Client: The target is Centromere-binding protein ParB C-terminal domain-containing protein.

Its sequence: MSNHISRRDDVNPRDGEREHGDVTFADPTNKKYPIDSEEHVRAAWSYINKQANADKYDADEVETIKGRIKRAANKYDIEISDDH

The starting minibinder: SKKLRREMEELAKSLDDSAQRQGGLASDIGENQAMSVMIVLGAPPGENGKPPTDEQARDLIRKIERNLREHPEIFSEEDKRLAQQVIDELKAQ

In silico complex, binder last:
Amino acid sequence: MSNHISRRDDVNPRDGEREHGDVTFADPTNKKYPIDSEEHVRAAWSYINKQANADKYDADEVETIKGRIKRAANKYDIEISDDH
Amino acid sequence: SKKLRREMEELAKSLDDSAQRQGGLASDIGENQAMSVMIVLGAPPGENGKPPTDEQARDLIRKIERNLREHPEIFSEEDKRLAQQVIDELKAQ
């Protein structure tokens, strides 16, 4: 089973695409958390580790987002911290 | 440079707080703007951060000015003040 992230009722993905472009997202369903550069990965990691932002998702979805960010971090050969 | 970083940190936090208070689609657009600021703030662990490149600065100014123009509702009065301060500092670098 693929790790699916549900559509958020409070989001129009068109706005995320306009803001960030047609890029790779850790949450592609909602076009949140761009991860296609070092700067994007670092910002995405910081953002998802803020509790108020993580609370927008189920725990399984947060782990999926974090996993995708970590894999992108490995792809860009950068280290990200769990202690933000 | 420290002034700019502090102002950008303040702006990102204030936009995120505003997005949490608003909910709905305004929250969505505000989250996207806060993320754009954080992307430019990105720094390796153990550093205060690097100054934005000229291209990063111009791109962020464009995005903030567009959202101020097209979606003024996502900005509190404090957000507007902080956003203008960040724009002014980015233009001055």

Consultant: Nothing here comes from an experiment; the structures and all effects on binding are a model's predictions.

Client: What happens with the binder mutations D28→Y, N32→T and E70→T?

Consultant: They are predicted to be severely damaging. In the starting binder, D28 and N32 on helix 2 both bond to target K32, while E70 on helix 3 forms a salt bridge with target R18. The variant has no reliable placement, perhaps because it removes acids that face basic residues. The start remains the incumbent, our best design so far.

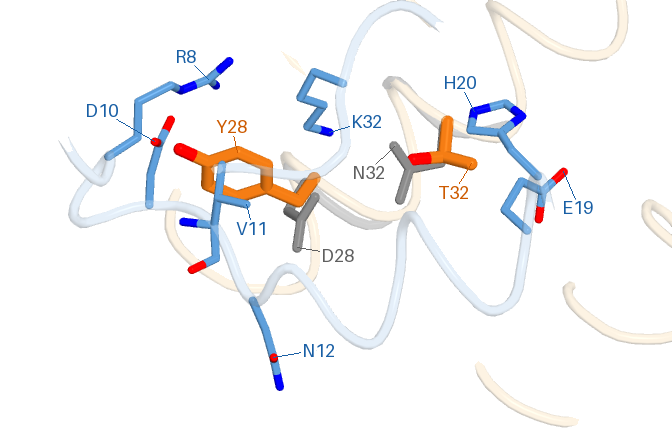
D28→Y and N32→T overlaid on the earlier pose near target V11, N12, E19 and K32, with old side chains gray, new ones orange and target residues blue. These views use one predicted model apiece and draw its polar contacts as dashes; a bond that most other predictions lack is treated as absent in the text.

Client: What about M35→L, Q56→Y and R66→E?

Consultant: That variant is far less likely to bind, by the model. Binder M35 nestles among target H20, Y33, P34, A43, A44 and Y47, binder R66 pairs with target E19, and binder Q56 only grazes target E39. No convincing complex emerges afterward. Branched leucine may fit that pocket poorly, and glutamate may repel E19.

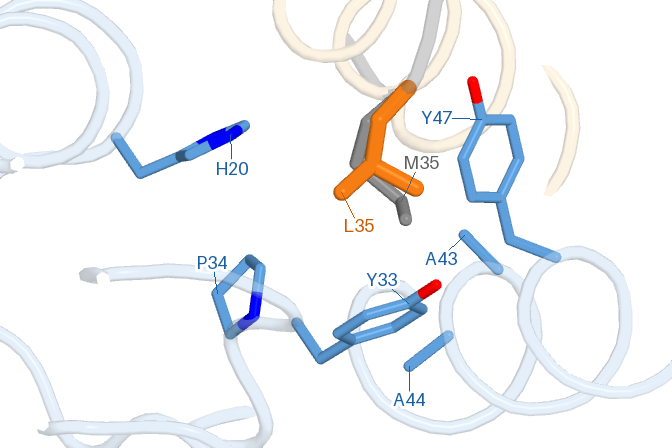
M35→L among target H20, Y33, P34, A43, A44 and Y47.

Client: And E31→S, Q56→K and R66→D?

Consultant: The prediction is heavily damaging, with no dependable bound structure. Binder E31 forms salt bridges with target R8, K32 and K56, which a small, neutral serine cannot replace. Aspartate at binder position 66 would also face the acidic target E19. Either change could be responsible.

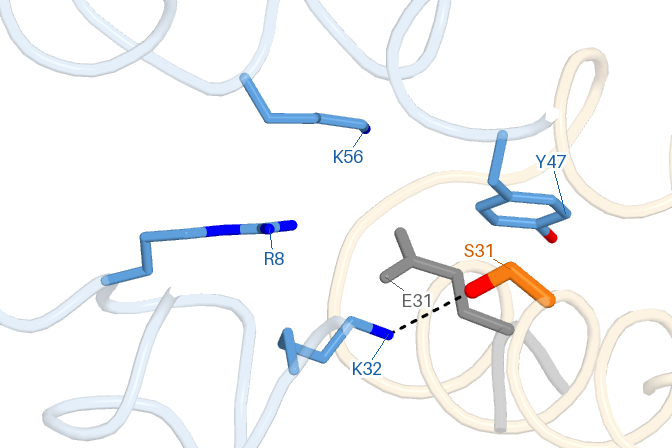
E31→S with target R8, K32, Y47 and K56.

Client: How do D28→Y, M38→L and I39→N fare, all in helix 2?

Consultant: By the model, they make binding much less likely. Binder M38 normally rests against target S46 and Y47, and binder I39 against target H40. The new contacts are uncertain, but a polar asparagine may spoil that packing, on top of the lost charge at binder position 28.

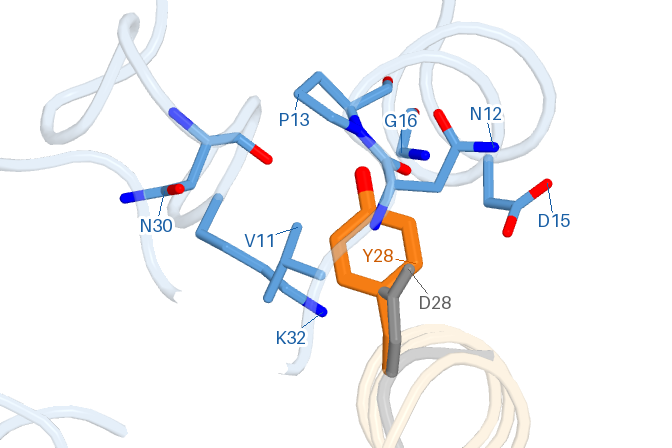
D28→Y overlaid on the earlier pose beside target V11, N12, D15 and K32.

Client: Suppose the mutations are Q20→A, L25→F and A34→G.

Consultant: They are predicted to be very damaging, leaving the binder without a clear position. Alanine cannot keep binder Q20's hydrogen bond to target N53, and phenylalanine may crowd the spot where binder L25 meets target V11. Glycine, near target Y47, could also loosen helix 2.

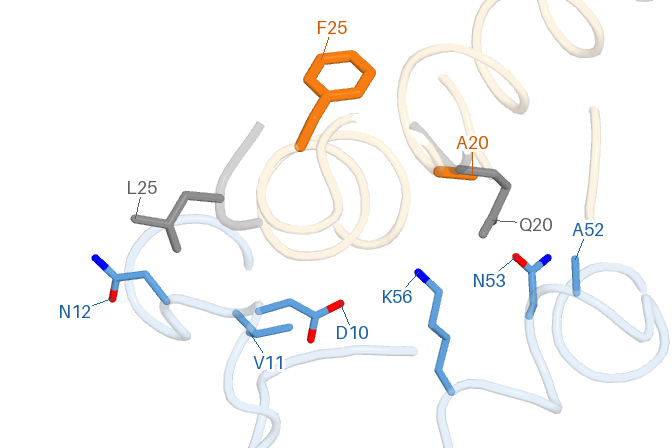
Q20→A and L25→F overlaid on the earlier pose near target V11, A52 and N53.

Client: What do M38→F and E70→N do?

Consultant: The pair is predicted to be tolerated, with no real gain, so the incumbent stays. Binder F38 only brushes target A43, where methionine lay against target S46 and Y47. Binder N70 gives up the bridge to target R18, and binder M35 loses target A44. These contacts therefore seem dispensable here.

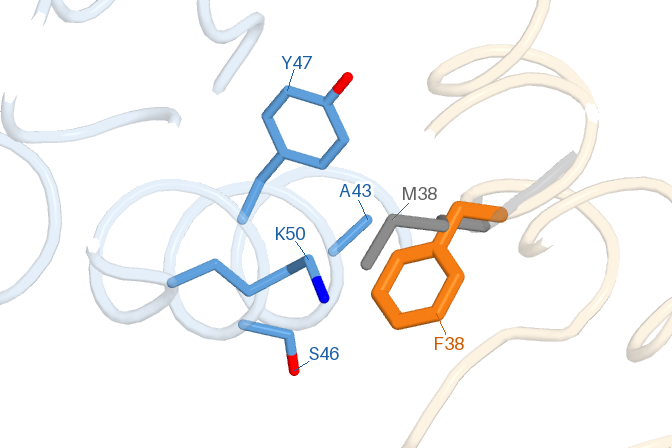
M38→F with target A43, S46, Y47 and K50.

Client: What about Q33→L, P44→L and Q56→A?

Consultant: These are predicted to be advantageous, and the variant becomes the incumbent. Binder L33 skims target E19, as glutamine did. Loop position 44 and helix 3 position 56 lose faint contacts with target R42 and E39, respectively, while binder A43 now presses against target E39. The end of helix 2 may settle better, though no single mutation can be credited.

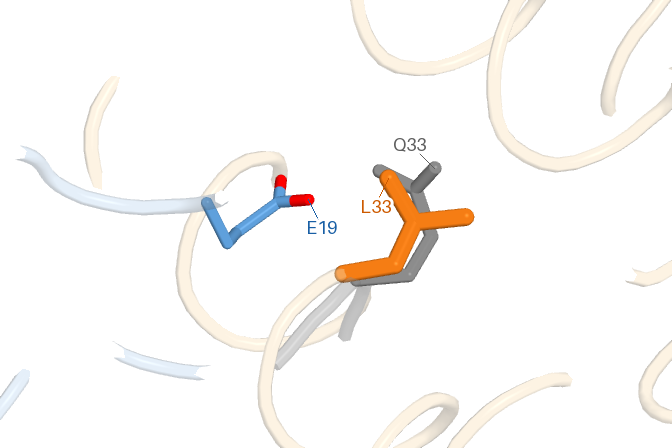
Q33→L beside target E19.

Client: From there, how do D16→G, I29→V and N32→R do?

Consultant: Binding becomes far less likely, by the model, and no trustworthy pose remains. Binder D16 had hydrogen-bonded to target Y47, and binder I29 had leaned on target D15. Glycine has no side chain for that bond, valine has less reach, and arginine might repel target K32.

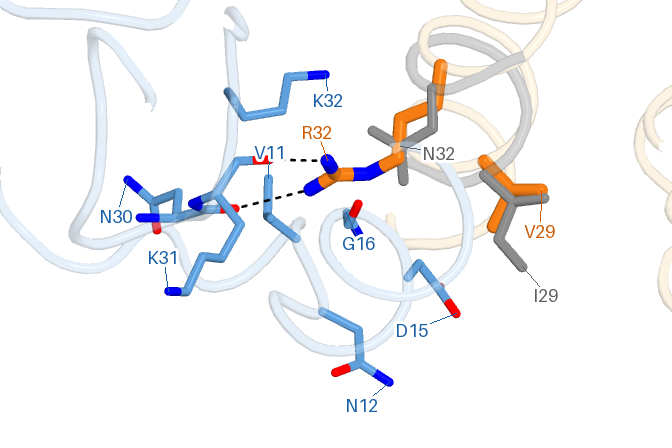
N32→R and I29→V near target D15, G16 and K32.

Client: And D16→P, S36→R and R66→V?

Consultant: This set is predicted to be strongly damaging. Binder R36 makes a salt bridge to target E19, where serine made a hydrogen bond, but binder V66 loses target R18 and E19. Binder P16 still touches target Y47, without the hydrogen bond, and may distort helix 1. The new bridge apparently cannot offset the losses.

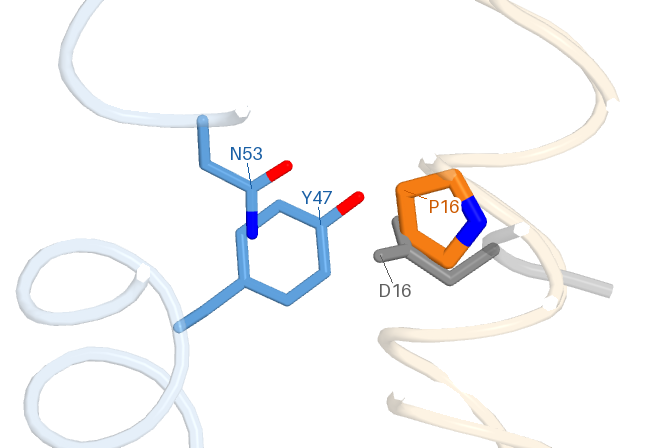
D16→P with target Y47 and N53.

Client: What comes of G24→P, L25→F and E31→Y?

Consultant: The variant is much less likely to bind, by the model, and its placement is unresolved. Tyrosine removes the charge that binder E31 offers target R8, K32 and K56. Proline may also strain the binder loop near target D10, with a bulkier phenylalanine right beside it.

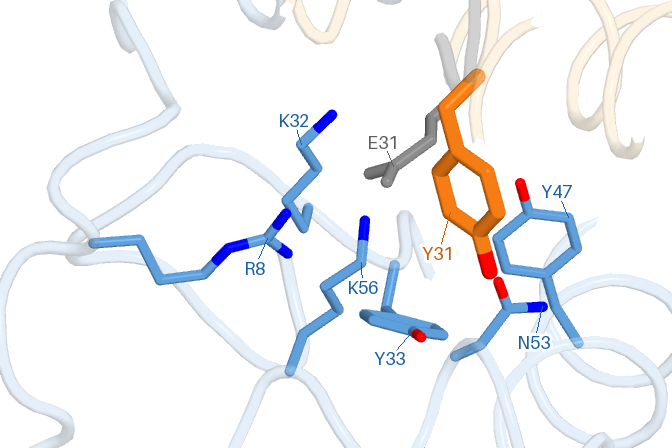
E31→Y overlaid on the earlier pose near target R8, K32, Y47 and K56.

Client: What about E31→D alone?

Consultant: It is predicted to be tolerated, about level with the incumbent, and is not kept. The shorter acid loses glutamate's salt bridges and only grazes target K32, Y47 and N53. Meanwhile binder D16 gains a bridge to target K50, and binder N32 a hydrogen bond to target D15. These may compensate, or a nearby negative charge may suffice.

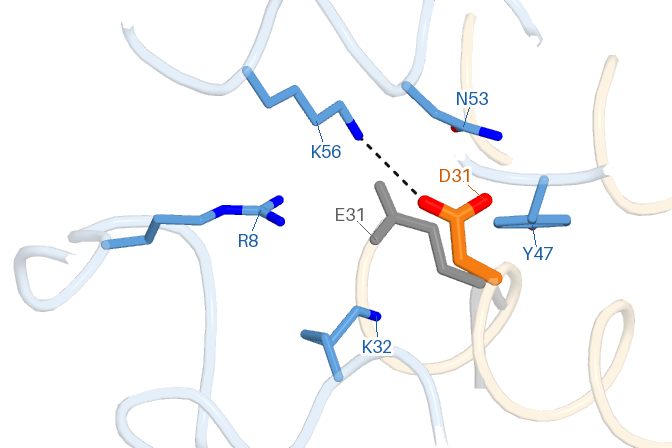
E31→D among target R8, K32, Y47, N53 and K56.

Client: And D79→T, in helix 4?

Consultant: By the model, this variant is more likely to bind, so it takes over as incumbent. Neither side chain makes lasting contact with the target. Elsewhere, binder L25 gains packing with target D10 and binder E31 with target K56, while binder Q20 loses its bond to target N53. The contacts do not explain how this remote mutation acts.

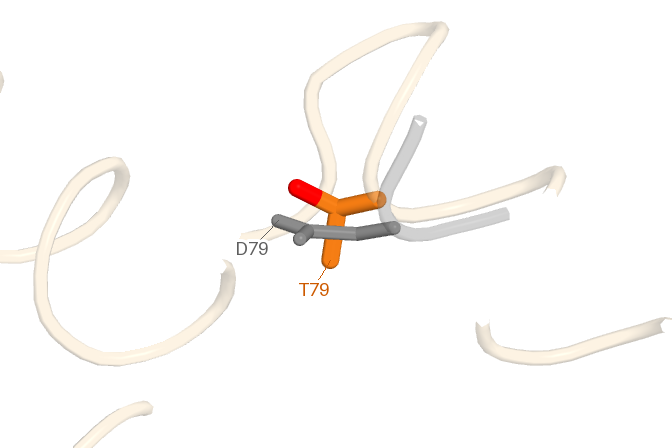
D79→T, with no target residue near enough to draw.

Client: How about N32→D, I39→L and A43→D?

Consultant: Together they are predicted to be highly damaging, and no credible complex forms. Binder N32 lies against target E19 and binder A43 against target E39, so each new aspartate would face an acid. Leucine may also disturb the fit of binder I39 against target E39, H40 and A43.

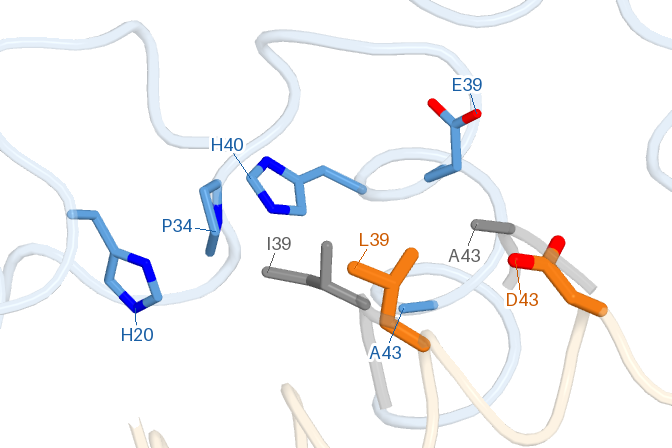
I39→L and A43→D near target E39, H40 and A43.

Client: What does E70→R do by itself?

Consultant: It is predicted to be damaging. The salt bridge with target R18 gives way to neighboring positive charges, and binder I39 slips off target E39. Since neutral asparagine was tolerated here alongside M38→F, repulsion is a likelier cause than the missing bridge.

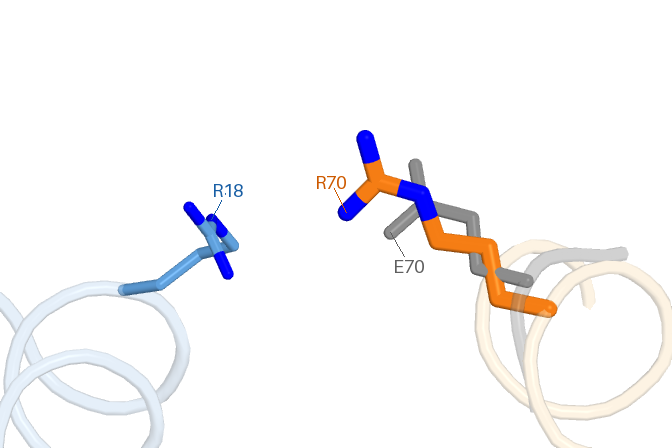
E70→R beside target R18.

Client: And D16→I with N32→S?

Consultant: The model makes this pair far less likely to bind and gives it no settled pose. Isoleucine cannot hydrogen-bond through its side chain to target Y47. Serine may be too short to copy binder N32, which rests on target E19 while bonding to target K32 and, through its backbone, target H20.

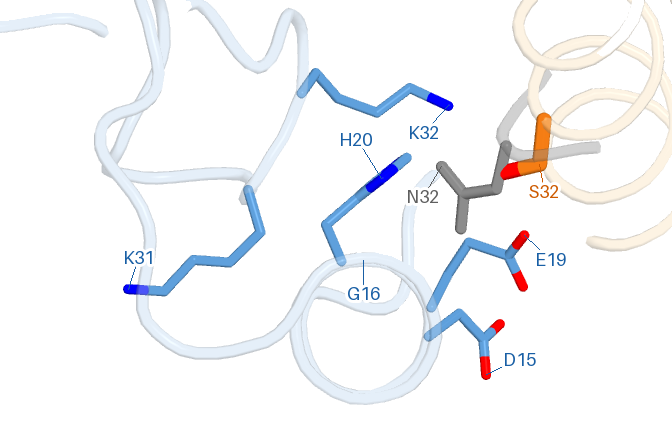
N32→S with target D15, E19, H20 and K32.

Client: What about N32→L with K63→R?

Consultant: That is predicted to be severely damaging. Binder L32 sits against target D15 and G16, without asparagine's hydrogen bonds, and binder M35 loses target H20. Binder R63 trades lysine's bond to the backbone of target E19 for a salt bridge with its side chain. Lost polar bonding at position 32 is a plausible cause, though it is not isolated.

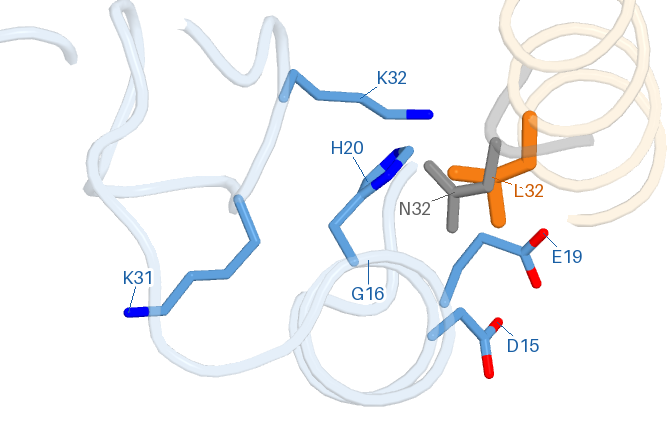
N32→L with target D15, G16, E19, H20 and K32.

Client: How do L25→P and E77→D fare?

Consultant: They are predicted to be advantageous, and both pass into the incumbent. Binder P25 meets target D10 just as leucine did, and position 77 in helix 4 has no stable target contact either way. The contacts offer no explanation, though proline may stiffen the start of helix 2 in a useful shape.

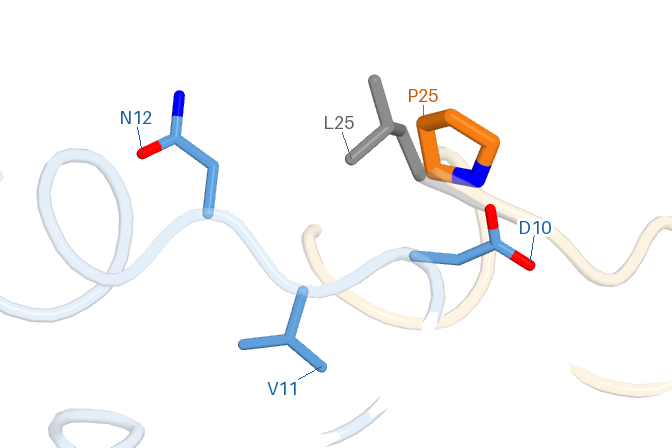
L25→P near target D10, V11 and N12.

Client: Suppose we take D28→I, L33→T and R66→D.

Consultant: Binding is then much less likely, by the model, with no reliable arrangement of the partners. Isoleucine cannot supply binder D28's bridge to target K32 or its bond to the backbone of target N12. Binder position 66 again turns acidic beside target E19, which binder L33 only skims. The charge changes are the likelier culprits.

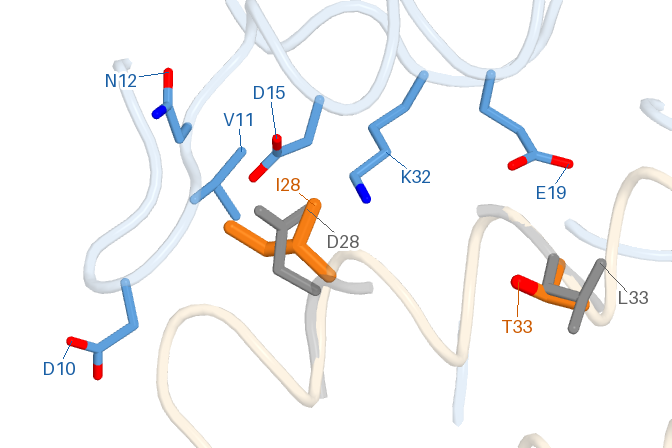
D28→I and L33→T overlaid on the earlier pose near target V11, N12, E19 and K32.

Client: And M8→L with K13→N, in helix 1?

Consultant: They are predicted to be tolerated, leaving the incumbent in place. Neither original residue holds onto the target. Binder L8 stays unengaged, while binder N13 adds a hydrogen bond to target K50 with no evident benefit for the pair.

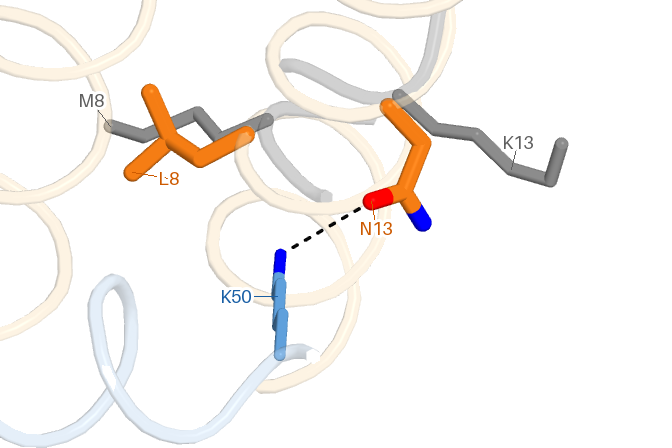
K13→N and M8→L with target K50.

Client: Which design comes out best overall?

Consultant: The one carrying L25→P, Q33→L, P44→L, Q56→A, E77→D and D79→T. By the model, it is far more likely to bind than the start, and its interface is predicted with confidence.

Its sequence: SKKLRREMEELAKSLDDSAQRQGGPASDIGENLAMSVMIVLGALPGENGKPPTDEAARDLIRKIERNLREHPEIFSDETKRLAQQVIDELKAQ

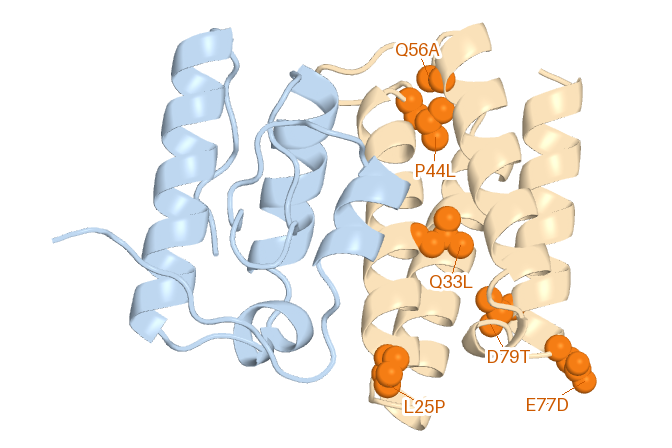
The whole final complex, with the target pale blue, the binder pale orange and side chains that differ from the start as orange spheres.

Client: So what does this target want from a binder?

Consultant: The predictions favor a helix 2 that combines hydrophobic packing with polar bonds. Binder M35 fills the pocket of target H20, Y33, P34, A43, A44 and Y47, and binder I39 covers target E39, H40 and A43. Acids at binder positions 28 and 31 suit the basic patch around target K32, with asparagine at 32 for hydrogen bonding. On the flanks, binder D16 bonds to target Y47, binder S36, K63, R66 and N67 offer donors or positive charge to target E19, and binder E70 pairs with target R18.

They disfavor a positive charge at binder position 70. Every variant replacing binder D16, D28, N32, M35, I39 or R66, or removing the charge at 31, also fares far worse, though always with other mutations present, so individual blame is uncertain. The predicted gains come from keeping that core and changing its edges or more distant positions.